# Fitting an antibody to a strand edge of acylphosphatase

This site on acylphosphatase poses a mixed chemical problem. A strand offers backbone hydrogen bonds, but its side chains intersperse acids with greasy groups, and the neighbouring helix adds lysines. A binder has to cover the hydrophobic surface while leaving the polar groups with partners or access to water.

Target sequence: MPRYEIIVKGRVQGVGFRAFTESIADKLGIKGYVKNLPDGTVEVVAEGDERALKELCSSLKAGPSMAYVDDLDIIEKEYTGEFRGFSVKF

Starting antibody Fv, heavy and light chains: VH: QVQLVQSGAEVKKPGSSVKVSCKASGGFFSLSVISWVRQAPGQGLEWMGGIYRVLDTANYAQKFQGRVTITADESTSTAYMELSSLRSEDTAVYYCARDSDERKRVSLRGFVDEDIWGQGTTVTVSS VL: QSALTQPASVSASPGQSITISCTGTSSDIGDDAPFSWYQQHPGKAPKLLIFDDSKRPSGVSHRFSGSKSGNTASLTISGLQAEDEADYYCSSYTRKGLMVFGTGTKVTVL

Backbone model:
């Protein structure tokens, strides 16, 4: 079971991105978190089935209607099992 | 240990199409990007396009937009490049290439390092 | 024309160092786009030598080093050896995020 650490770049803060991500992750059974970073990017840390993670990445690239996603930077890491659900971090 | 094995040489008539296969042996990584690069005789390398496996989408060089289609079949670990409306200037060696499994990173803006290359497929277009 | 220009050829004697430049225009090459370098022997597929401007893949000799300043990347081959005789290509990305190869440099070992 893989772990993806994702940086979402573009006009992605203040546009409902974190709530959008949480909704998608919950539907897909993905565990982890989404967080705004000080540099204006959004961090998504996700653990789940590979097919679910690919679908999450597709949804993040599209983004919510008010967002403009310029890039995703995706790193695969070792699965940790540390998450019990998917949460929004502040 | 990962190898890319391409289909054999082809001789084609102008106006026809060619479809080249590229089979990965030893596995296929979900974050891999598979690119197609050609080299005409005595010429340099020319990027044609690539398929981003994480999104299952392809990007193409503007020169080939509308003539090239790049696809992949995960069940056979095979990528394909189809070039239509062939002309004599399409005579070249066609390579598939991908990033290494050891690099577990991708950027969807296309910053990819082609570490593993197929052996090349010669396509000759002659009248 | 390629957006990345390299010298057509460079020659030097064994043991010498050479540097190959790869220059893009600011209108064509993306801001902060990374550069890579490839070696190609005759009849062979290209081999990755440098990625992310200056990093070497596992198994590539420390005789190969890369650097970047603005839109110009450089590949340096120190301690030139006979097997270094090959064609060398840089690559980077356009402002639209599409990959592009340099014009290529033939290295001759005298």
């Amino acid at each position: 079971m893989p772990r993806y650490e994702i940086i979402v770049k573009g006009r992605v803060q203040g546009v409902g991105f974190r709530a959008f991500t949480e909704s998608i992750a919950d539907k897909l059974g993905i565990k982890g978190y989404v967080k705004n970073l000080p540099d204006g990017t959004v961090e998504v840390v996700a653990e789940g089935d590979e097919r679910a993670l690919k679908e999450l990445c597709s949804s993040l690239k599209a983004g919510p209607s008010m967002a403009y996603v310029d890039d995703l930077d995706i790193i695969e890491k070792e699965y940790t099992g540390e998450f019990r659900g998917f949460s929004v971090k502040f | 240990q990962v190898q890319l094995v391409q289909s054999g040489a082809e001789v084609k008539k102008p106006g026809s199409s060619v479809k080249v296969s590229c089979k990965a042996s030893g596995g296929f990584f979900s974050l891999s990007v598979i690119s197609w690069v050609r080299q005409a005789p005595g010429q340099g390398l020319e990027w044609m396009g690539g398929i981003y496996r994480v999104l299952d989408t392809a990007n193409y060089a503007q020169k080939f937009q509308g003539r090239v289609t790049i696809t992949a079949d995960e069940s056979t670990s095979t990528a394909y490049m189809e070039l239509s409306s062939l002309r004599s200037e399409d005579t070249a060696v066609y390579y598939c290439a991908r990033d290494s499994d050891e690099r577990k990173r991708v950027s969807l803006r296309g910053f990819v390092d082609e570490d593993i290359w197929g052996q090349g497929t010669t396509v000759t277009v002659s009248s | 024309q390629s957006a990345l220009t390299q010298p057509a050829s460079v020659s030097a004697s064994p043991g010498q160092s050479i540097t190959i430049s790869c220059t893009g225009t600011s209108s064509d090459i993306g801001d902060d786009a990374p550069f890579s370098w490839y070696q190609q022997h005759p009849g062979k597929a290209p081999k990755l030598l440098i990625f992310d401007d200056s990093k070497r893949p596992s198994g590539v000799s420390h005789r190969f080093s890369g650097s970047k300043s603005g839109n110009t990347a450089s590949l340096t081959i120190s301690g030139l050896q006979a097997e270094d005789e090959a064609d060398y290509y840089c690559s980077s990305y356009t402002r639209k995020g599409l990959m592009v190869f340099g014009t290529g440099t033939k290295v001759t070992v005298l």

Residues are numbered sequentially along each chain, without an antibody numbering scheme. All structures and binding effects here are computed, and none is measured.

In the starting model, the heavy chain's CDR-H3 loop runs along the target strand from Asp70 to Glu76. CDR-H2 meets the helix, and CDR-H1 lies near target Tyr4.

## CDR-H3 and its CDR-H1 neighbour

Statement: heavy L31I+V106Y+S107G would impair recognition of the target. True?

Prediction: True, recognition would be greatly impaired. In the starting design, heavy Leu31 rests against target Tyr4, Ile74 and Glu76. Heavy Val106 touches target Ile74 and pairs with its backbone, while heavy Ser107 hydrogen bonds to target Asp71. The variant cannot be placed reliably on the target, and no single swap can be blamed. The start remains the best design so far.

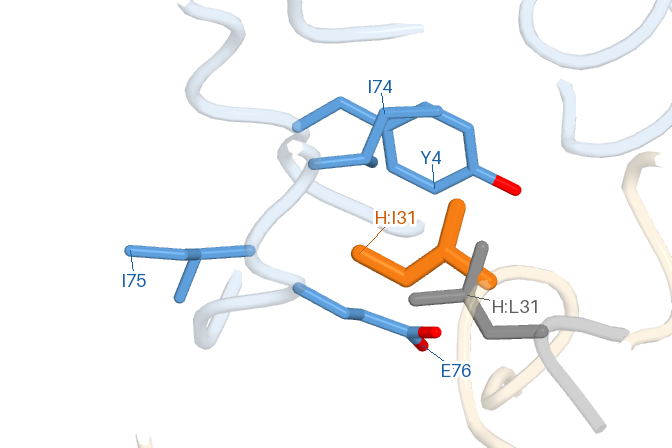
Heavy L31I, with the old side chain gray, the new one orange, and target Tyr4, Ile74, Ile75 and Glu76 blue. Here and below, any dashes link polar atoms that lie close in one sampled model; the text counts only contacts that most of the models share.

Does heavy L108Y cost us anything in binding to the target?

Prediction: Yes, binding weakens. Heavy Leu108 lies against target Leu72, and its backbone hydrogen bonds to target Asp71 and Leu72. The tyrosine variant has no dependable bound model. A broad, rigid ring may fit poorly where the backbones come so close, and leucine stays.

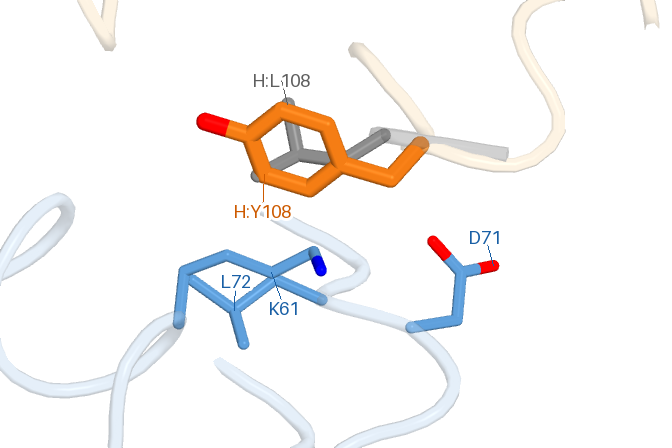
Heavy L108Y beside target Lys61, Asp71 and Leu72.

How would you characterise the impact of heavy V112T on the bound state?

Prediction: The bound state is stabilised. Neither valine nor the similarly shaped but polar threonine keeps contact with the target from this CDR-H3 position. Elsewhere, heavy Leu55 gains a backbone hydrogen bond to target Ser58, while heavy Ser30 loses its hydrogen bond to target Tyr4 and its packing against target Glu50. These shifts do not clearly explain the gain. The variant becomes the best design so far.

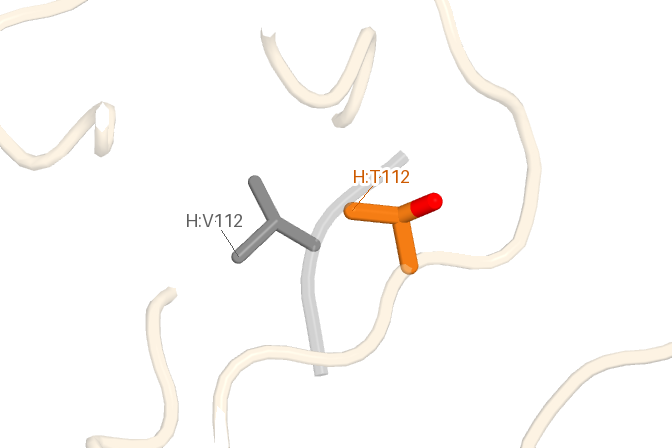
Heavy V112T, with no target residue close enough to draw.

Should I expect heavy L31F+R105G+L108E to leave binding intact, or change it?

Prediction: Change it, much for the worse. Beforehand, heavy Leu31 touches target Tyr4 and Glu76, heavy Arg105 forms a salt bridge with target Asp73, and heavy Leu108 nestles against target Lys61 and Leu72. The new contacts are uncertain. Removing a positive charge and adding a negative one beside an acidic strand is a plausible cause, though the swaps cannot be separated. None is kept.

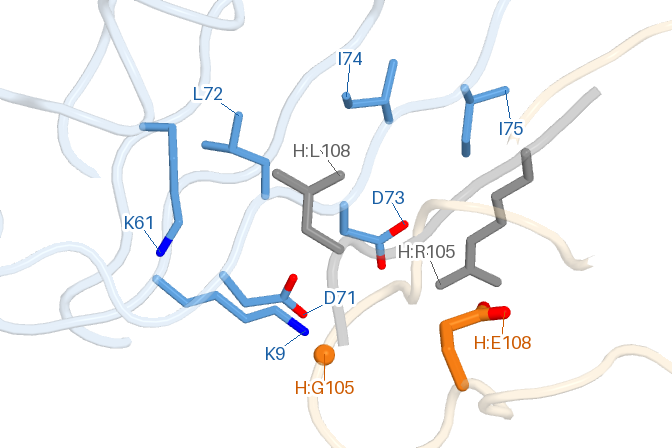
Heavy R105G+L108E laid onto the earlier design's pose, near target Lys61, Asp71, Leu72, Asp73 and Ile75.

What's the effect of heavy L31W+S107I+R109G on binding?

Prediction: Negative, and strongly so. Heavy Ser107 and Arg109 both engage target Asp71 before the swaps, and heavy Leu31 sits against target Tyr4 and Glu76. No trustworthy arrangement emerges afterwards. Added bulk, the missing hydroxyl or a more flexible loop could each contribute, and the variant is dropped.

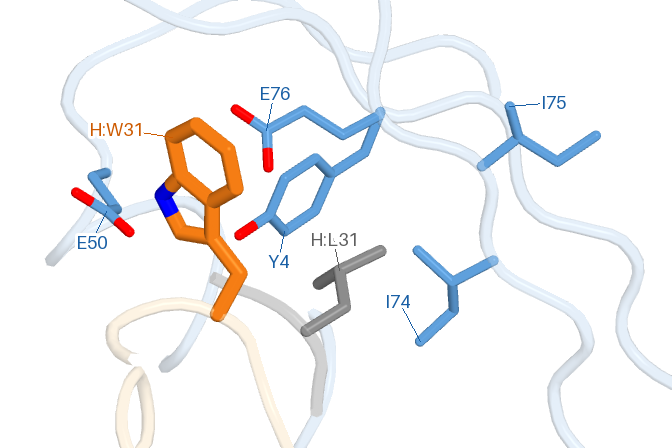
Heavy L31W laid onto the earlier design's pose, near target Tyr4, Glu50, Ile74 and Glu76.

## Polar and charged side chains of CDR-H3

Statement: heavy R105K would impair recognition of the target. True?

Prediction: True, and by a wide margin. Lysine still leans on target Ile75, as arginine does, but the salt bridge to target Asp73 disappears. Heavy Leu31 also loses contact with target Glu76. The charge is unchanged, which suggests that arginine's reach and flat, hydrogen-bonding tip matter. Arginine stays.

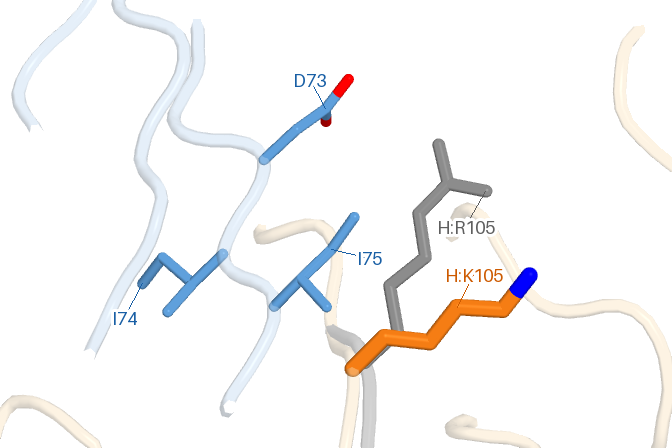
Heavy R105K beside target Asp73, Ile74 and Ile75.

Does heavy S107H cost us anything in binding?

Prediction: Yes, some binding is lost. Serine hydrogen bonds to target Asp71, whereas histidine gives up that bond and rests against target Asp73. The new contact apparently does not repay the loss, so the swap is discarded.

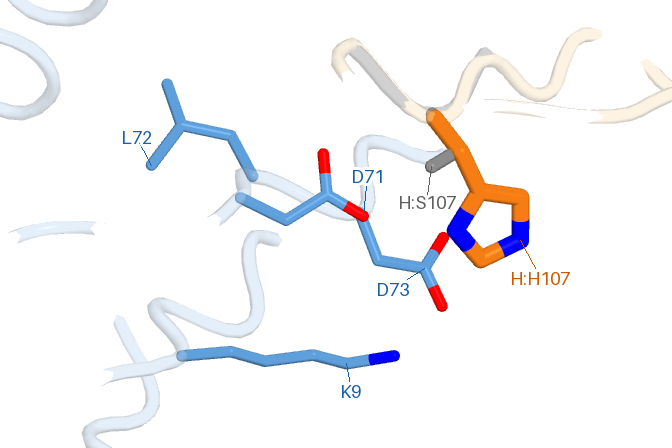
Heavy S107H beside target Lys9, Asp71, Leu72 and Asp73.

How would you characterise the impact of heavy D115N on the bound state?

Prediction: The bound state is stabilised. This CDR-H3 position has no lasting target contact before or after, although heavy Val54 newly reaches target Tyr4. Removing a negative charge may suit a loop that faces an acidic strand, or it may adjust the loop's shape. Heavy D115N joins V112T in the best design so far.

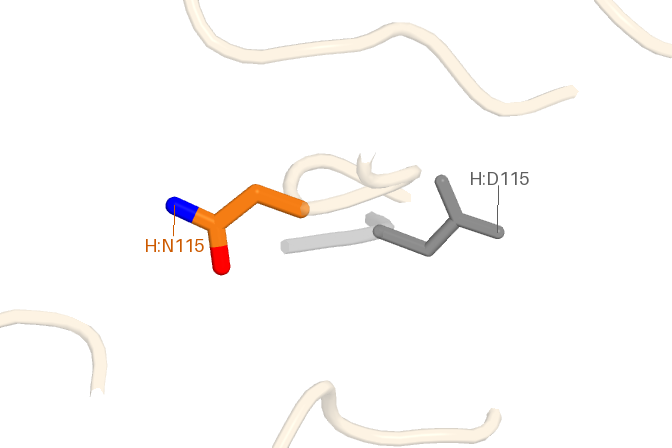
Heavy D115N, with no target residue near enough to be shown.

## CDR-H2 and the middle of the strand

Should I expect heavy L55F+K104Y+R105K to leave binding intact, or change it?

Prediction: Change it, greatly for the worse. Heavy Leu55 in CDR-H2 touches target Cys57, heavy Lys104 pairs backbones with target Glu76, and heavy Arg105 bridges to target Asp73. The variant's placement is unresolved. Heavy R105K is already unfavourable alone, so this says little about either aromatic swap. All three are left behind.

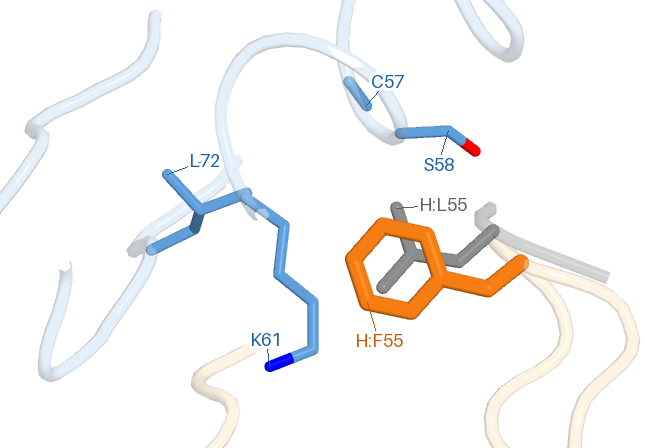
Heavy L55F beside target Cys57, Ser58, Lys61 and Leu72.

What's the effect of heavy S32D+V54I+E102S on binding?

Prediction: Positive, and strongly so. Heavy Val54 contacts target Tyr4, Cys57 and Ile74, where helix and strands meet. Isoleucine, one carbon larger, keeps these contacts and adds target Lys54. Heavy positions 32 and 102 hold no persistent target contact in either form. Meanwhile, heavy Ser107 settles against target Asp73, and heavy Leu31 eases away from target Ile74.

Fuller coverage of the hydrophobic patch is an attractive explanation, but the other swaps may act indirectly, so the credit belongs to the set. All three enter the best design so far.

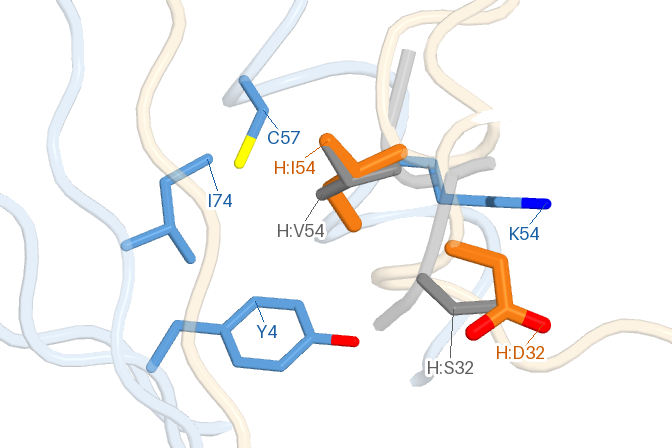
Heavy V54I+S32D with target Tyr4, Lys54, Cys57 and Ile74.

Statement: heavy V106P would impair recognition of the target. True?

Prediction: True, recognition would be severely impaired. Heavy Val106 meets target Ile74 with both its side chain and a hydrogen bond between backbones. Proline lacks the backbone NH and restricts the chain's shape, so it probably disrupts this pairing, although no reliable complex is available to show it. Valine stays.

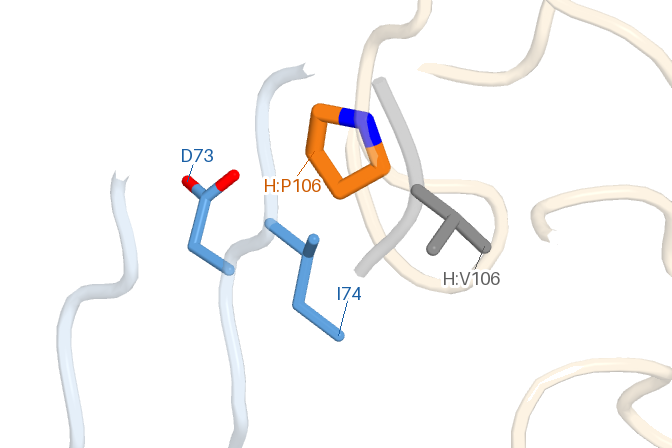
Heavy V106P laid onto the earlier design's pose, beside target Asp73 and Ile74.

Does heavy R105K, now made in the updated design, cost us anything in binding?

Prediction: Yes, binding weakens, though less sharply than before. Lysine again keeps contact with target Ile75 and loses the salt bridge to target Asp73. This time heavy Ser107 trades its packing against that aspartate for a hydrogen bond, which may soften the loss. Arginine is retained.

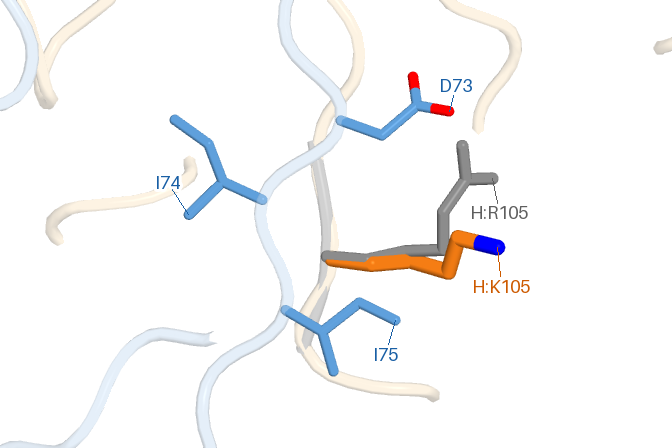
Heavy R105K with target Asp73, Ile74 and Ile75.

## CDR-H1 and the helix face

How would you characterise the impact of heavy L31I+I54Y+L55I on the bound state?

Prediction: The bound state is greatly destabilised. By now heavy Leu31 only grazes the target, while heavy Ile54 covers the patch between helix and strands. Heavy Leu55 lies against target Cys57 and Lys61, with a backbone hydrogen bond to target Ser58. The variant finds no convincing position. Tyrosine may crowd the patch, but the altered branching of the other two side chains could also matter. The set is dropped.

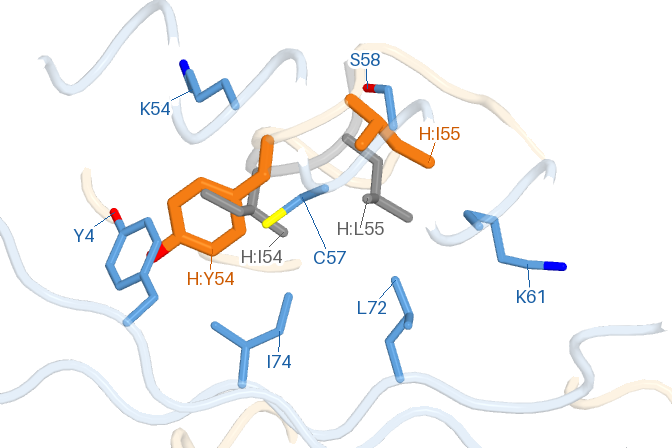
Heavy I54Y+L55I laid onto the earlier design's pose, near target Tyr4, Lys54, Cys57, Ser58, Lys61 and Ile74.

Should I expect heavy S30P to leave binding intact, or change it?

Prediction: Leave it about intact. Heavy Ser30 hydrogen bonds to target Glu50, whereas proline merely brushes target Tyr4 and Glu50. The bond seems to contribute little, perhaps because water can replace it. With no clear gain, the best design so far keeps serine.

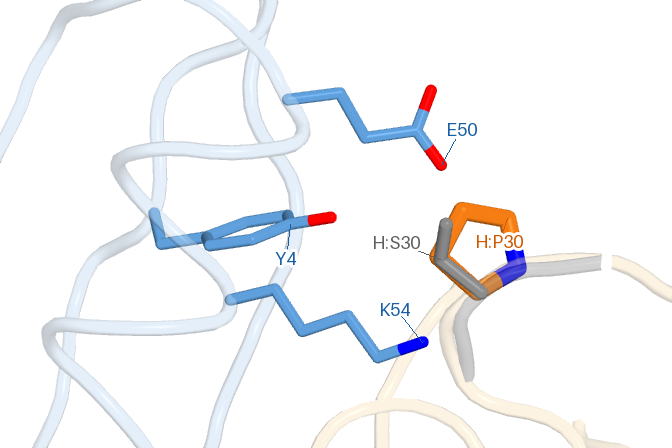
Heavy S30P beside target Tyr4, Glu50 and Lys54.

## Where strand and helix meet

What's the effect of heavy L108H on binding?

Prediction: Negative, by a large margin. Heavy Leu108 fits against target Lys61, Asp71 and Leu72 while its backbone bonds to the strand. Histidine's contacts cannot be established. Together with the tyrosine result, this suggests that the spot prefers a flexible aliphatic side chain to a ring bearing polar groups. Leucine stays.

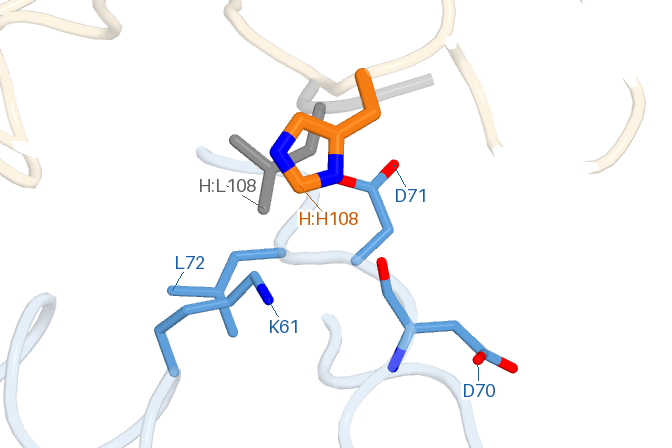
Heavy L108H beside target Lys61, Asp70, Asp71 and Leu72.

Statement: heavy S107A would impair recognition of the target. True?

Prediction: True, recognition would suffer greatly. Heavy Ser107 hydrogen bonds to target Asp71 and touches target Asp73, while the alanine variant has no well-defined bound arrangement. Alanine removes only the hydroxyl, which points to that group's importance. Histidine's milder penalty, in an earlier design, may reflect partial compensation through its contact with target Asp73. Serine is kept.

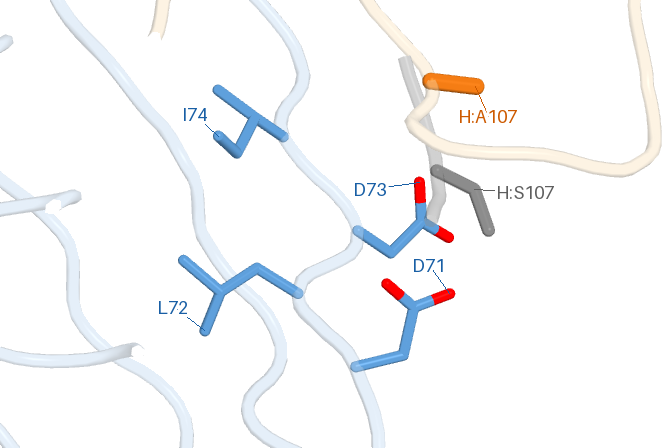
Heavy S107A beside target Asp71, Leu72, Asp73 and Ile74.

Does heavy I54M cost us anything in binding?

Prediction: Yes, binding is reduced. Methionine preserves the contacts with target Tyr4, Lys54 and Cys57 but loses the one with target Ile74. Its unbranched, flexible chain probably covers the patch less well than compact isoleucine, so the swap is not adopted.

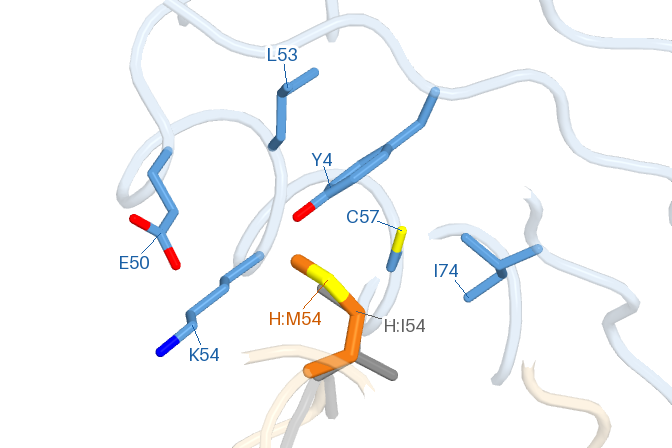
Heavy I54M among target Tyr4, Lys54, Cys57 and Ile74.

## The whole interface

The best design overall carries heavy S32D+V54I+E102S+V112T+D115N, with the light chain unchanged. It is predicted to bind far better than the start, and its interface is modelled with confidence.

Final sequence: VH: QVQLVQSGAEVKKPGSSVKVSCKASGGFFSLDVISWVRQAPGQGLEWMGGIYRILDTANYAQKFQGRVTITADESTSTAYMELSSLRSEDTAVYYCARDSDSRKRVSLRGFTDENIWGQGTTVTVSS VL: QSALTQPASVSASPGQSITISCTGTSSDIGDDAPFSWYQQHPGKAPKLLIFDDSKRPSGVSHRFSGSKSGNTASLTISGLQAEDEADYYCSSYTRKGLMVFGTGTKVTVL

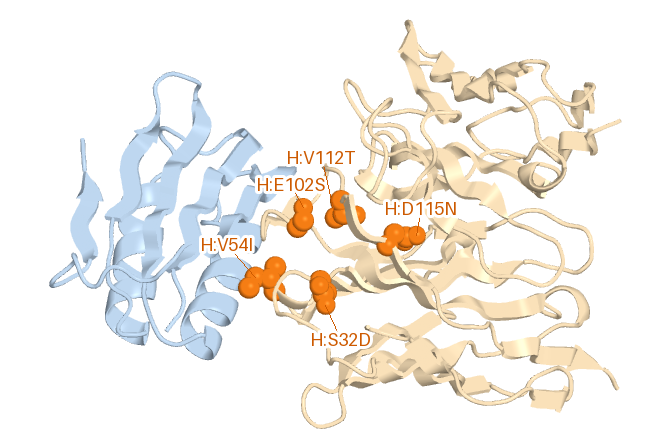
The final complex, with the target pale blue, the binder pale orange and the side chains that differ from the start as orange spheres.

The predictions favour a CDR-H3 that pairs with the target strand, joining the backbones of heavy Lys104, Val106 and Leu108 to those of target Glu76, Ile74 and Leu72. Along it, they favour arginine at heavy 105 for target Asp73, a small hydroxyl side chain at heavy 107 for target Asp71, and leucine at heavy 108. Heavy Arg109 also engages target Asp70 and Asp71, though it is never changed alone.

Toward the helix, they favour a compact, branched hydrophobic residue at heavy 54. Heavy Leu55 and a salt bridge from heavy framework Glu74 to target Lys54 add contacts whose separate worth is untested. Heavy 30 is more forgiving, and positions without steady target contact, such as heavy 112 and 115, can improve predicted binding with neutral polar side chains.

The predictions argue against proline at heavy 106, polar rings at heavy 108, methionine at heavy 54 and loss of the hydroxyl at heavy 107. At heavy 105, even lysine is a poor substitute, so this target appears to want a matching shape as well as a matching charge.